Researcher: An isoleucine on a helix of our target, a DUF6686 family protein from Cytophaga, sits at the heart of a site fringed with lysines. The binder is a nanobody, numbered sequentially along its chain.

The target is: MSEFCSINILCESPNGKIYTCDSCAEKVVFCYKNITQSMCKKYFNKFSKNVFNLNPKAFFKDFPFEKRIHIRTEWNALFYSFTKKEILEIQILLKQADFKLNLFDRYALYLN

The starting nanobody is: EVQLVESGGGLVQAGGSLRLSCVASGITLSDLFVAWYRQPPGNERDWVATIADDYTFYADSVKGRFTVSRDNAKNTLYLQMNSLEPEDTATYYCWDLNRNIWGQGTLVTVSS

Modeller: Every structure and every effect on binding here comes from computational prediction, and none is measured.

Researcher: The first round puts glutamate in place of Asp54 and aspartate in place of Asn100. How does this nanobody fare against the starting one?

Modeller: It is predicted to fare better. In CDR2, Asp54 has no stable partner, whereas the longer glutamate reaches target Lys84 to form a salt bridge. In CDR3, Asn100 only grazes target Arg106, while aspartate pairs with its charge. Either edit could be responsible, and both enter the parent sequence, the best design so far, on which the next round builds.

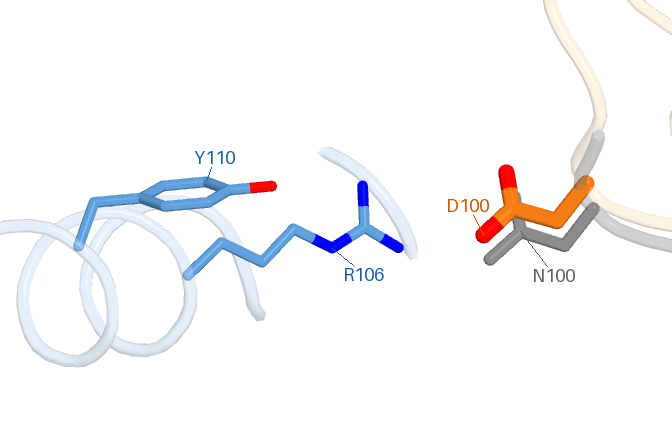
Aspartate in place of Asn100, with the old side chain gray, the new one orange, and target Arg106 and Tyr110 blue. Only one of the repeated predictions is pictured each time, with dashes for its possible hydrogen bonds; the text counts only contacts that most of the models share.

Researcher: Would leucine in place of Ala52, with leucine in place of Tyr55, mature affinity?

Modeller: No, predicted affinity erodes badly. In the parent sequence, both CDR2 residues rest against target Leu88, and Tyr55 also lies along target Lys84 and Lys85. The variant cannot be placed reliably. Crowding at binder position 52 and loss of the aromatic ring are both plausible causes.

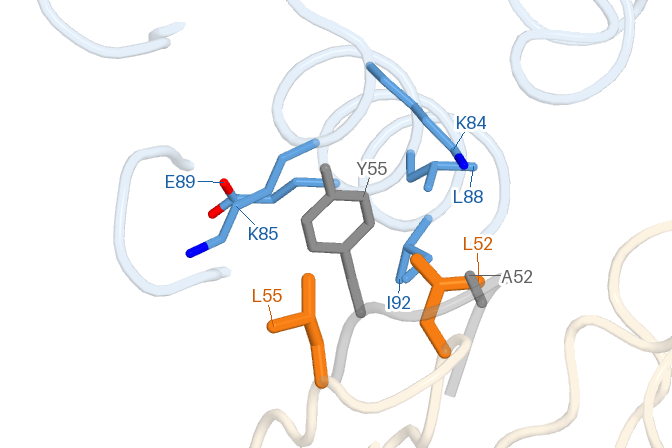
Leucine in place of both Tyr55 and Ala52, near target Lys84, Lys85 and Leu88.

Researcher: True or false: methionine in place of Phe57, with valine in place of Leu97, would cost some binding.

Modeller: True, binding is predicted to weaken. In CDR2, Phe57 covers target Lys85, Leu88, Glu89 and Ile92; methionine keeps Ile92 but otherwise meets Ser13 and Pro14. In CDR3, valine trades target Ile92 for Phe52 and loses a backbone hydrogen bond to target Lys95. The whole nanobody shifts, and the contacts it gains elsewhere apparently do not compensate.

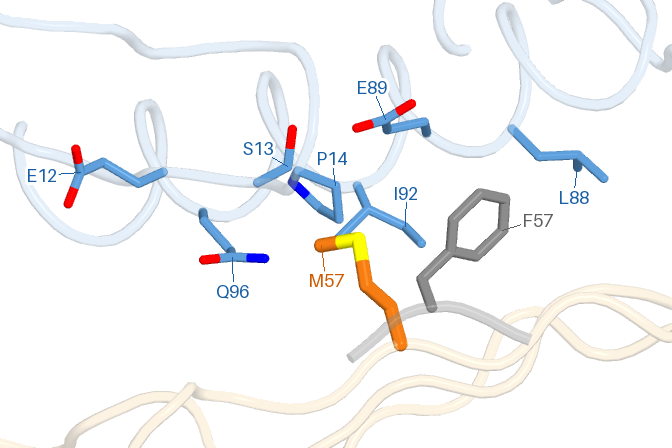
Methionine in place of Phe57, near target Ser13, Pro14, Leu88 and Ile92.

Researcher: Describe the change in predicted affinity with tyrosine in place of Glu54.

Modeller: Predicted affinity falls steeply. The salt bridge to target Lys84 disappears, and tyrosine finds no lasting partner, although binder Phe33 picks up target Leu88. This lone edit suggests that a negative charge able to reach the lysine matters here.

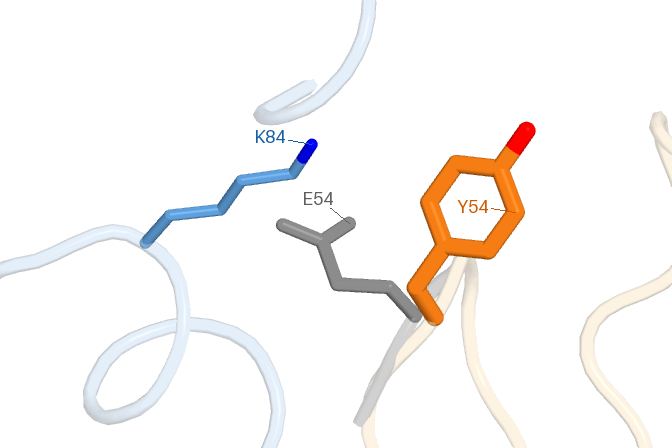
Tyrosine in place of Glu54, beside target Lys84.

Researcher: So if I put asparagine in place of Tyr55 and glutamine in place of Tyr58, does binding go down?

Modeller: Yes, predicted binding drops sharply, leaving no trustworthy arrangement of the complex. Within CDR2, Tyr55 lies across target Lys84, Lys85 and Leu88, while Tyr58 merely brushes target Pro14. That makes Tyr55 the likelier loss, though this round cannot separate them.

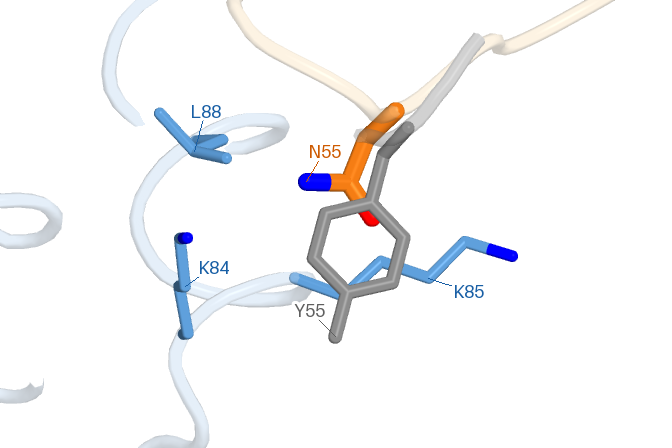
Asparagine in place of Tyr55, near target Lys84, Lys85 and Leu88.

Researcher: How does glutamate in place of Asp53 fare against the parent sequence?

Modeller: It fares worse in the prediction. This CDR2 residue keeps its salt bridge to target Lys84 and its contact with target Lys57, but stops nestling against Lys84. With the charge unchanged, the shorter side chain probably just fits better between the lysines.

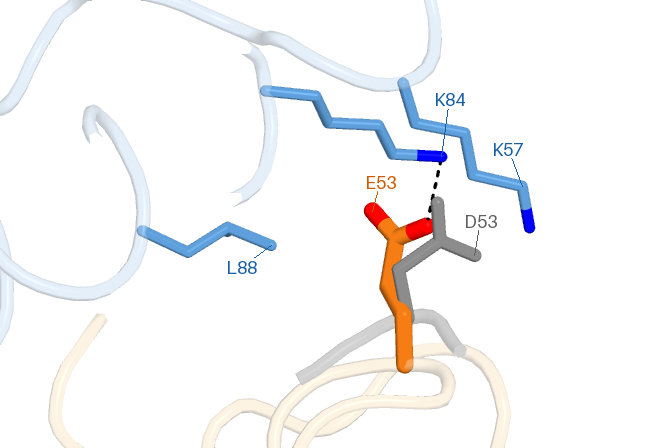
Glutamate in place of Asp53, near target Lys57, Lys84 and Leu88.

Researcher: Would isoleucine in place of Tyr55 count as affinity maturation?

Modeller: No, it severely erodes computed affinity. Tyrosine's packing against target Lys84, Lys85 and Leu88 gives way to an uncertain placement of the nanobody. Hydrophobicity alone seems insufficient: a broad ring may cover the lysines' carbon chains in a way that a compact, branched residue cannot.

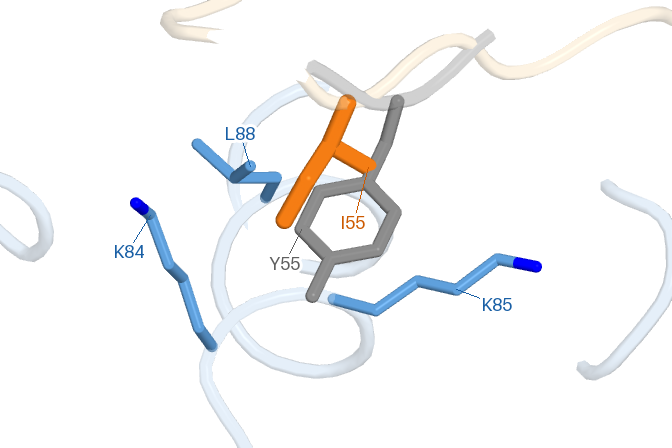
Isoleucine in place of Tyr55, near target Lys84, Lys85 and Leu88.

Researcher: True or false: arginine in place of Asn98 would cost some binding.

Modeller: False; it gains predicted binding and joins the parent sequence. Asn98, in CDR3, hardly reaches target Phe52, whereas arginine hydrogen-bonds to that residue's backbone. Its length and its hydrogen-bond donors plausibly help it span the gap.

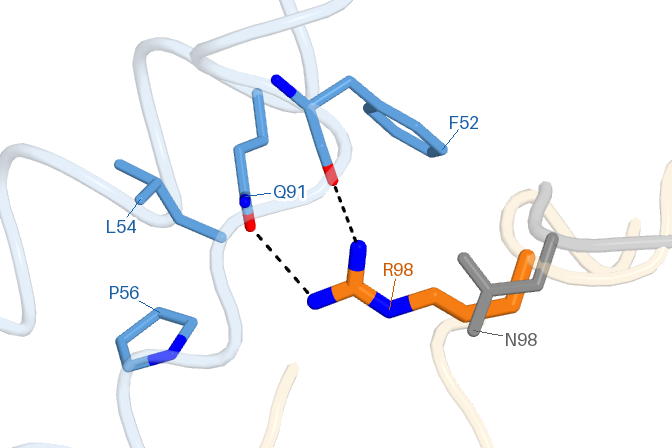
Arginine in place of Asn98, near target Phe52, Leu54, Pro56 and Gln91.

Researcher: What happens to predicted affinity with isoleucine in place of Arg98?

Modeller: Predicted affinity falls. Isoleucine's side chain cannot donate a hydrogen bond to the backbone of target Phe52, and it makes no consistent contact in exchange.

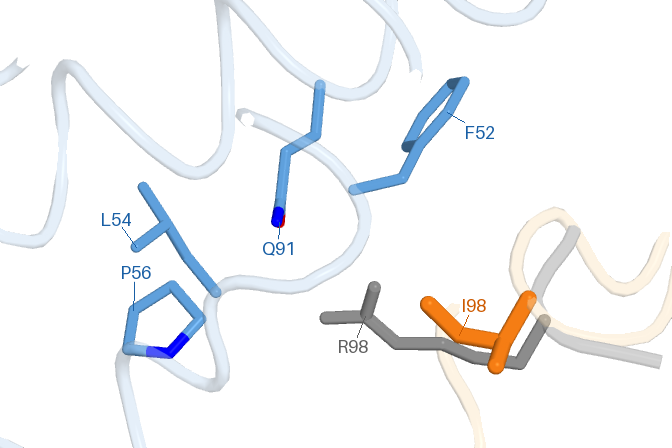
Isoleucine in place of Arg98, near target Phe52 and Gln91.

Researcher: If I introduce glycine in place of Asp53 and aspartate in place of Leu97, does binding go down?

Modeller: Yes, modelled binding drops a long way, and no dependable pose emerges. Glycine removes the side chain that touches target Lys57 and pairs with Lys84. Aspartate puts a charge where leucine leans on target Ile92 and Lys95, and burying that charge could be costly. Either edit might account for the loss.

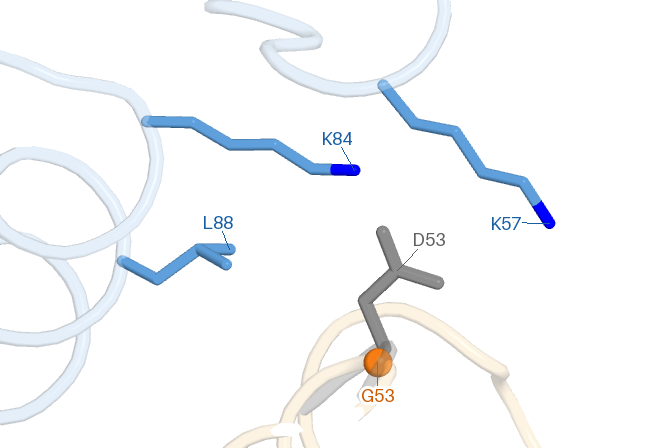
Glycine in place of Asp53, with the variant overlaid on the earlier design's pose, near target Lys57, Lys84 and Leu88.

Researcher: How does methionine in place of Leu97 fare?

Modeller: It is expected to fare better, and it is carried into the parent sequence. Both residues sit against target Ile92 and Lys95, so the contacts do not explain the gain. The flexible, unbranched methionine may settle more comfortably on the same surface.

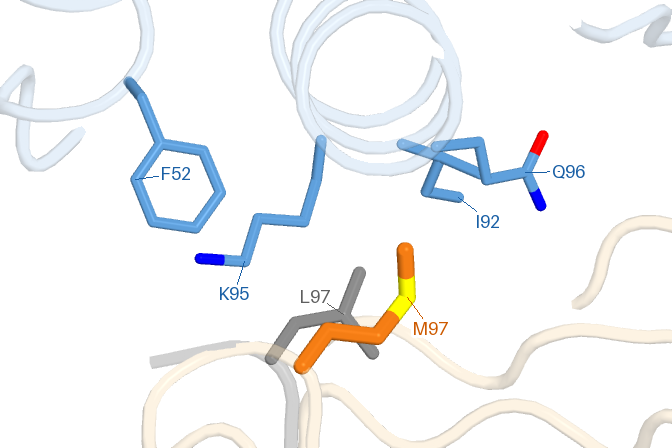
Methionine in place of Leu97, near target Phe52, Ile92, Lys95 and Gln96.

Researcher: Would phenylalanine in place of Ala52, with tyrosine in place of Asp53, mature affinity?

Modeller: No, predicted affinity erodes greatly, and the binding position becomes uncertain. Ala52 fits against target Leu88, while Asp53 now forms salt bridges with target Lys57 and Lys84. The rings remove that charge and probably overfill the space.

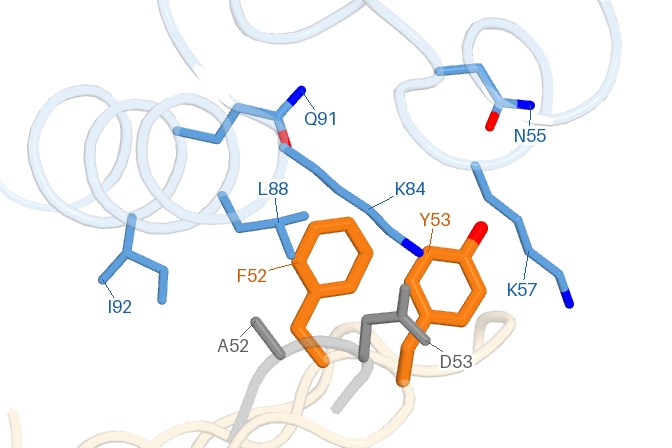
Tyrosine in place of Asp53 and phenylalanine in place of Ala52, near target Lys57, Lys84 and Leu88.

Researcher: True or false: glutamate in place of Asp31, with asparagine in place of Arg98, would cost some binding.

Modeller: True, some predicted binding is lost. That is despite Glu31, in CDR1, forming a salt bridge to target Lys57 where aspartate has no steady partner, and binder Met97 gaining a backbone hydrogen bond to target Lys95. Arg98 now only skims target Phe52 and Gln91, and asparagine skims just Phe52. Undoing the earlier arginine edit is a plausible cause, but these contacts do not show why.

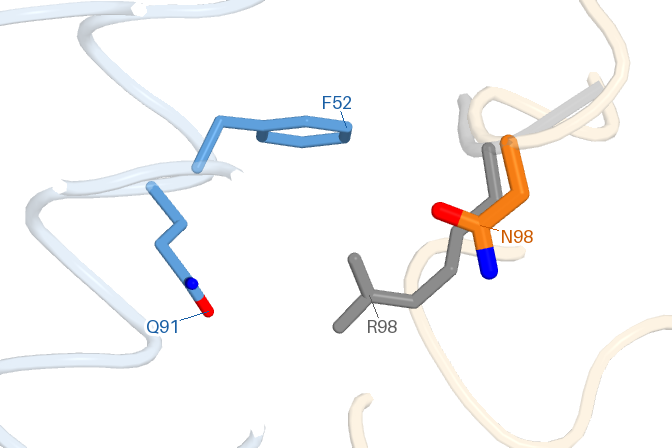
Asparagine in place of Arg98, near target Phe52 and Gln91.

Researcher: Describe the change in predicted affinity with threonine in place of Arg98.

Modeller: Predicted affinity falls. Threonine keeps a faint touch on target Phe52 and loses the one on Gln91, while binder Asp46 gains a salt bridge to target Lys100. Arginine's reach may matter, though such light contacts leave the reason unclear.

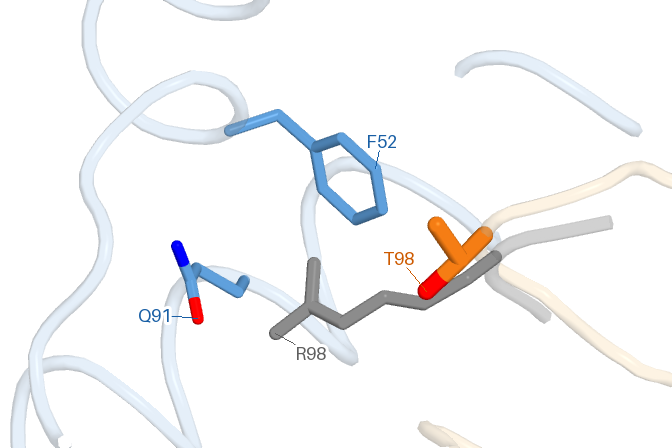
Threonine in place of Arg98, near target Phe52 and Gln91.

Researcher: So with tyrosine in place of Phe33 and isoleucine in place of Phe57, does binding go down?

Modeller: Yes, predicted binding plunges, and the nanobody finds no convincing position. Phe33, in CDR1, rests on target Phe52, Gln91 and Ile92, while binder Phe57 covers target Lys85, Glu89 and Ile92. An added hydroxyl on one side of Ile92, or a lost ring on the other, could disrupt that packing.

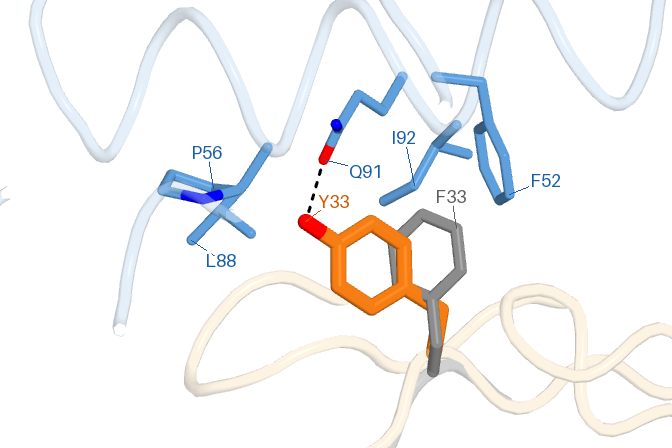
Tyrosine in place of Phe33, near target Phe52, Gln91 and Ile92.

Researcher: How does tryptophan in place of Thr50, with glutamate in place of Tyr55, fare?

Modeller: It is computed to fare much worse. In CDR2, tryptophan touches target Ile92 as threonine does, and glutamate keeps target Lys85 and Leu88 but loses Lys84. Binder Glu54 also loses its salt bridge to that lysine, and framework Trp47 leaves target Gln96. Added bulk, the missing ring or repulsion between neighbouring acids could each be responsible.

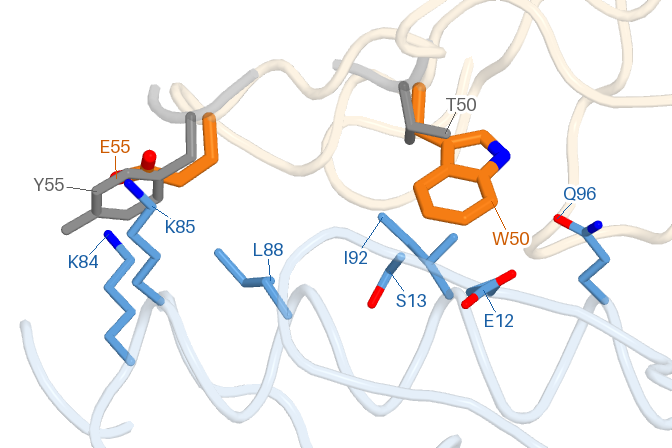
Glutamate in place of Tyr55 and tryptophan in place of Thr50, near target Lys84, Lys85, Leu88 and Ile92.

Researcher: Which design comes out best overall?

Modeller: The one carrying Glu54, Met97, Arg98 and Asp100. It is predicted to bind far better than the starting nanobody, with moderate confidence in its interface.

Its sequence is: EVQLVESGGGLVQAGGSLRLSCVASGITLSDLFVAWYRQPPGNERDWVATIADEYTFYADSVKGRFTVSRDNAKNTLYLQMNSLEPEDTATYYCWDMRRDIWGQGTLVTVSS

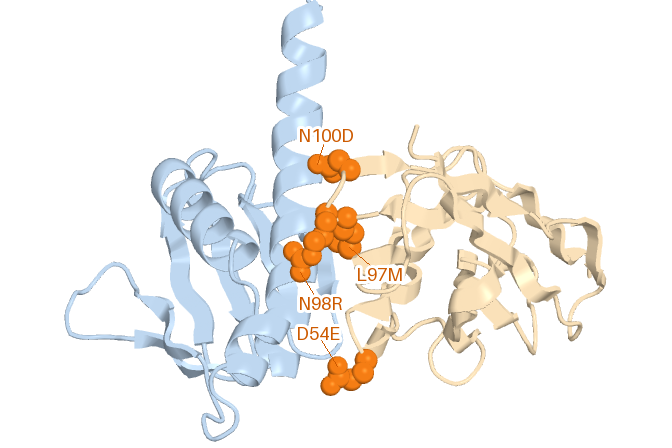
The whole final complex, with the target pale blue, the binder pale orange, and the side chains that differ from the start as orange spheres.

Researcher: What does this target want from a binder?

Modeller: The predictions favor a largely nonpolar centre with acids at its edge. Binder Phe33, Thr50, Phe57 and Met97 surround target Ile92, while binder Trp95 and Trp102 rest on target Phe99. In CDR2, the small Ala52 and the aromatic Tyr55 cover target Leu88, and Asp53 and Glu54 pair with target Lys84, with the shorter acid preferred at position 53. In CDR3, methionine is favored at 97 and arginine at 98, though the final contacts explain neither preference. Binder Asp100 is less certain, since it is never tested alone and its salt bridge is not among the final contacts.

The predictions argue against replacing binder Tyr55 or removing the acids at 53 and 54. They also disfavor bulk at 50 or 52, a charge at 97, and changes to Phe33 or Phe57, though that evidence comes only from paired edits.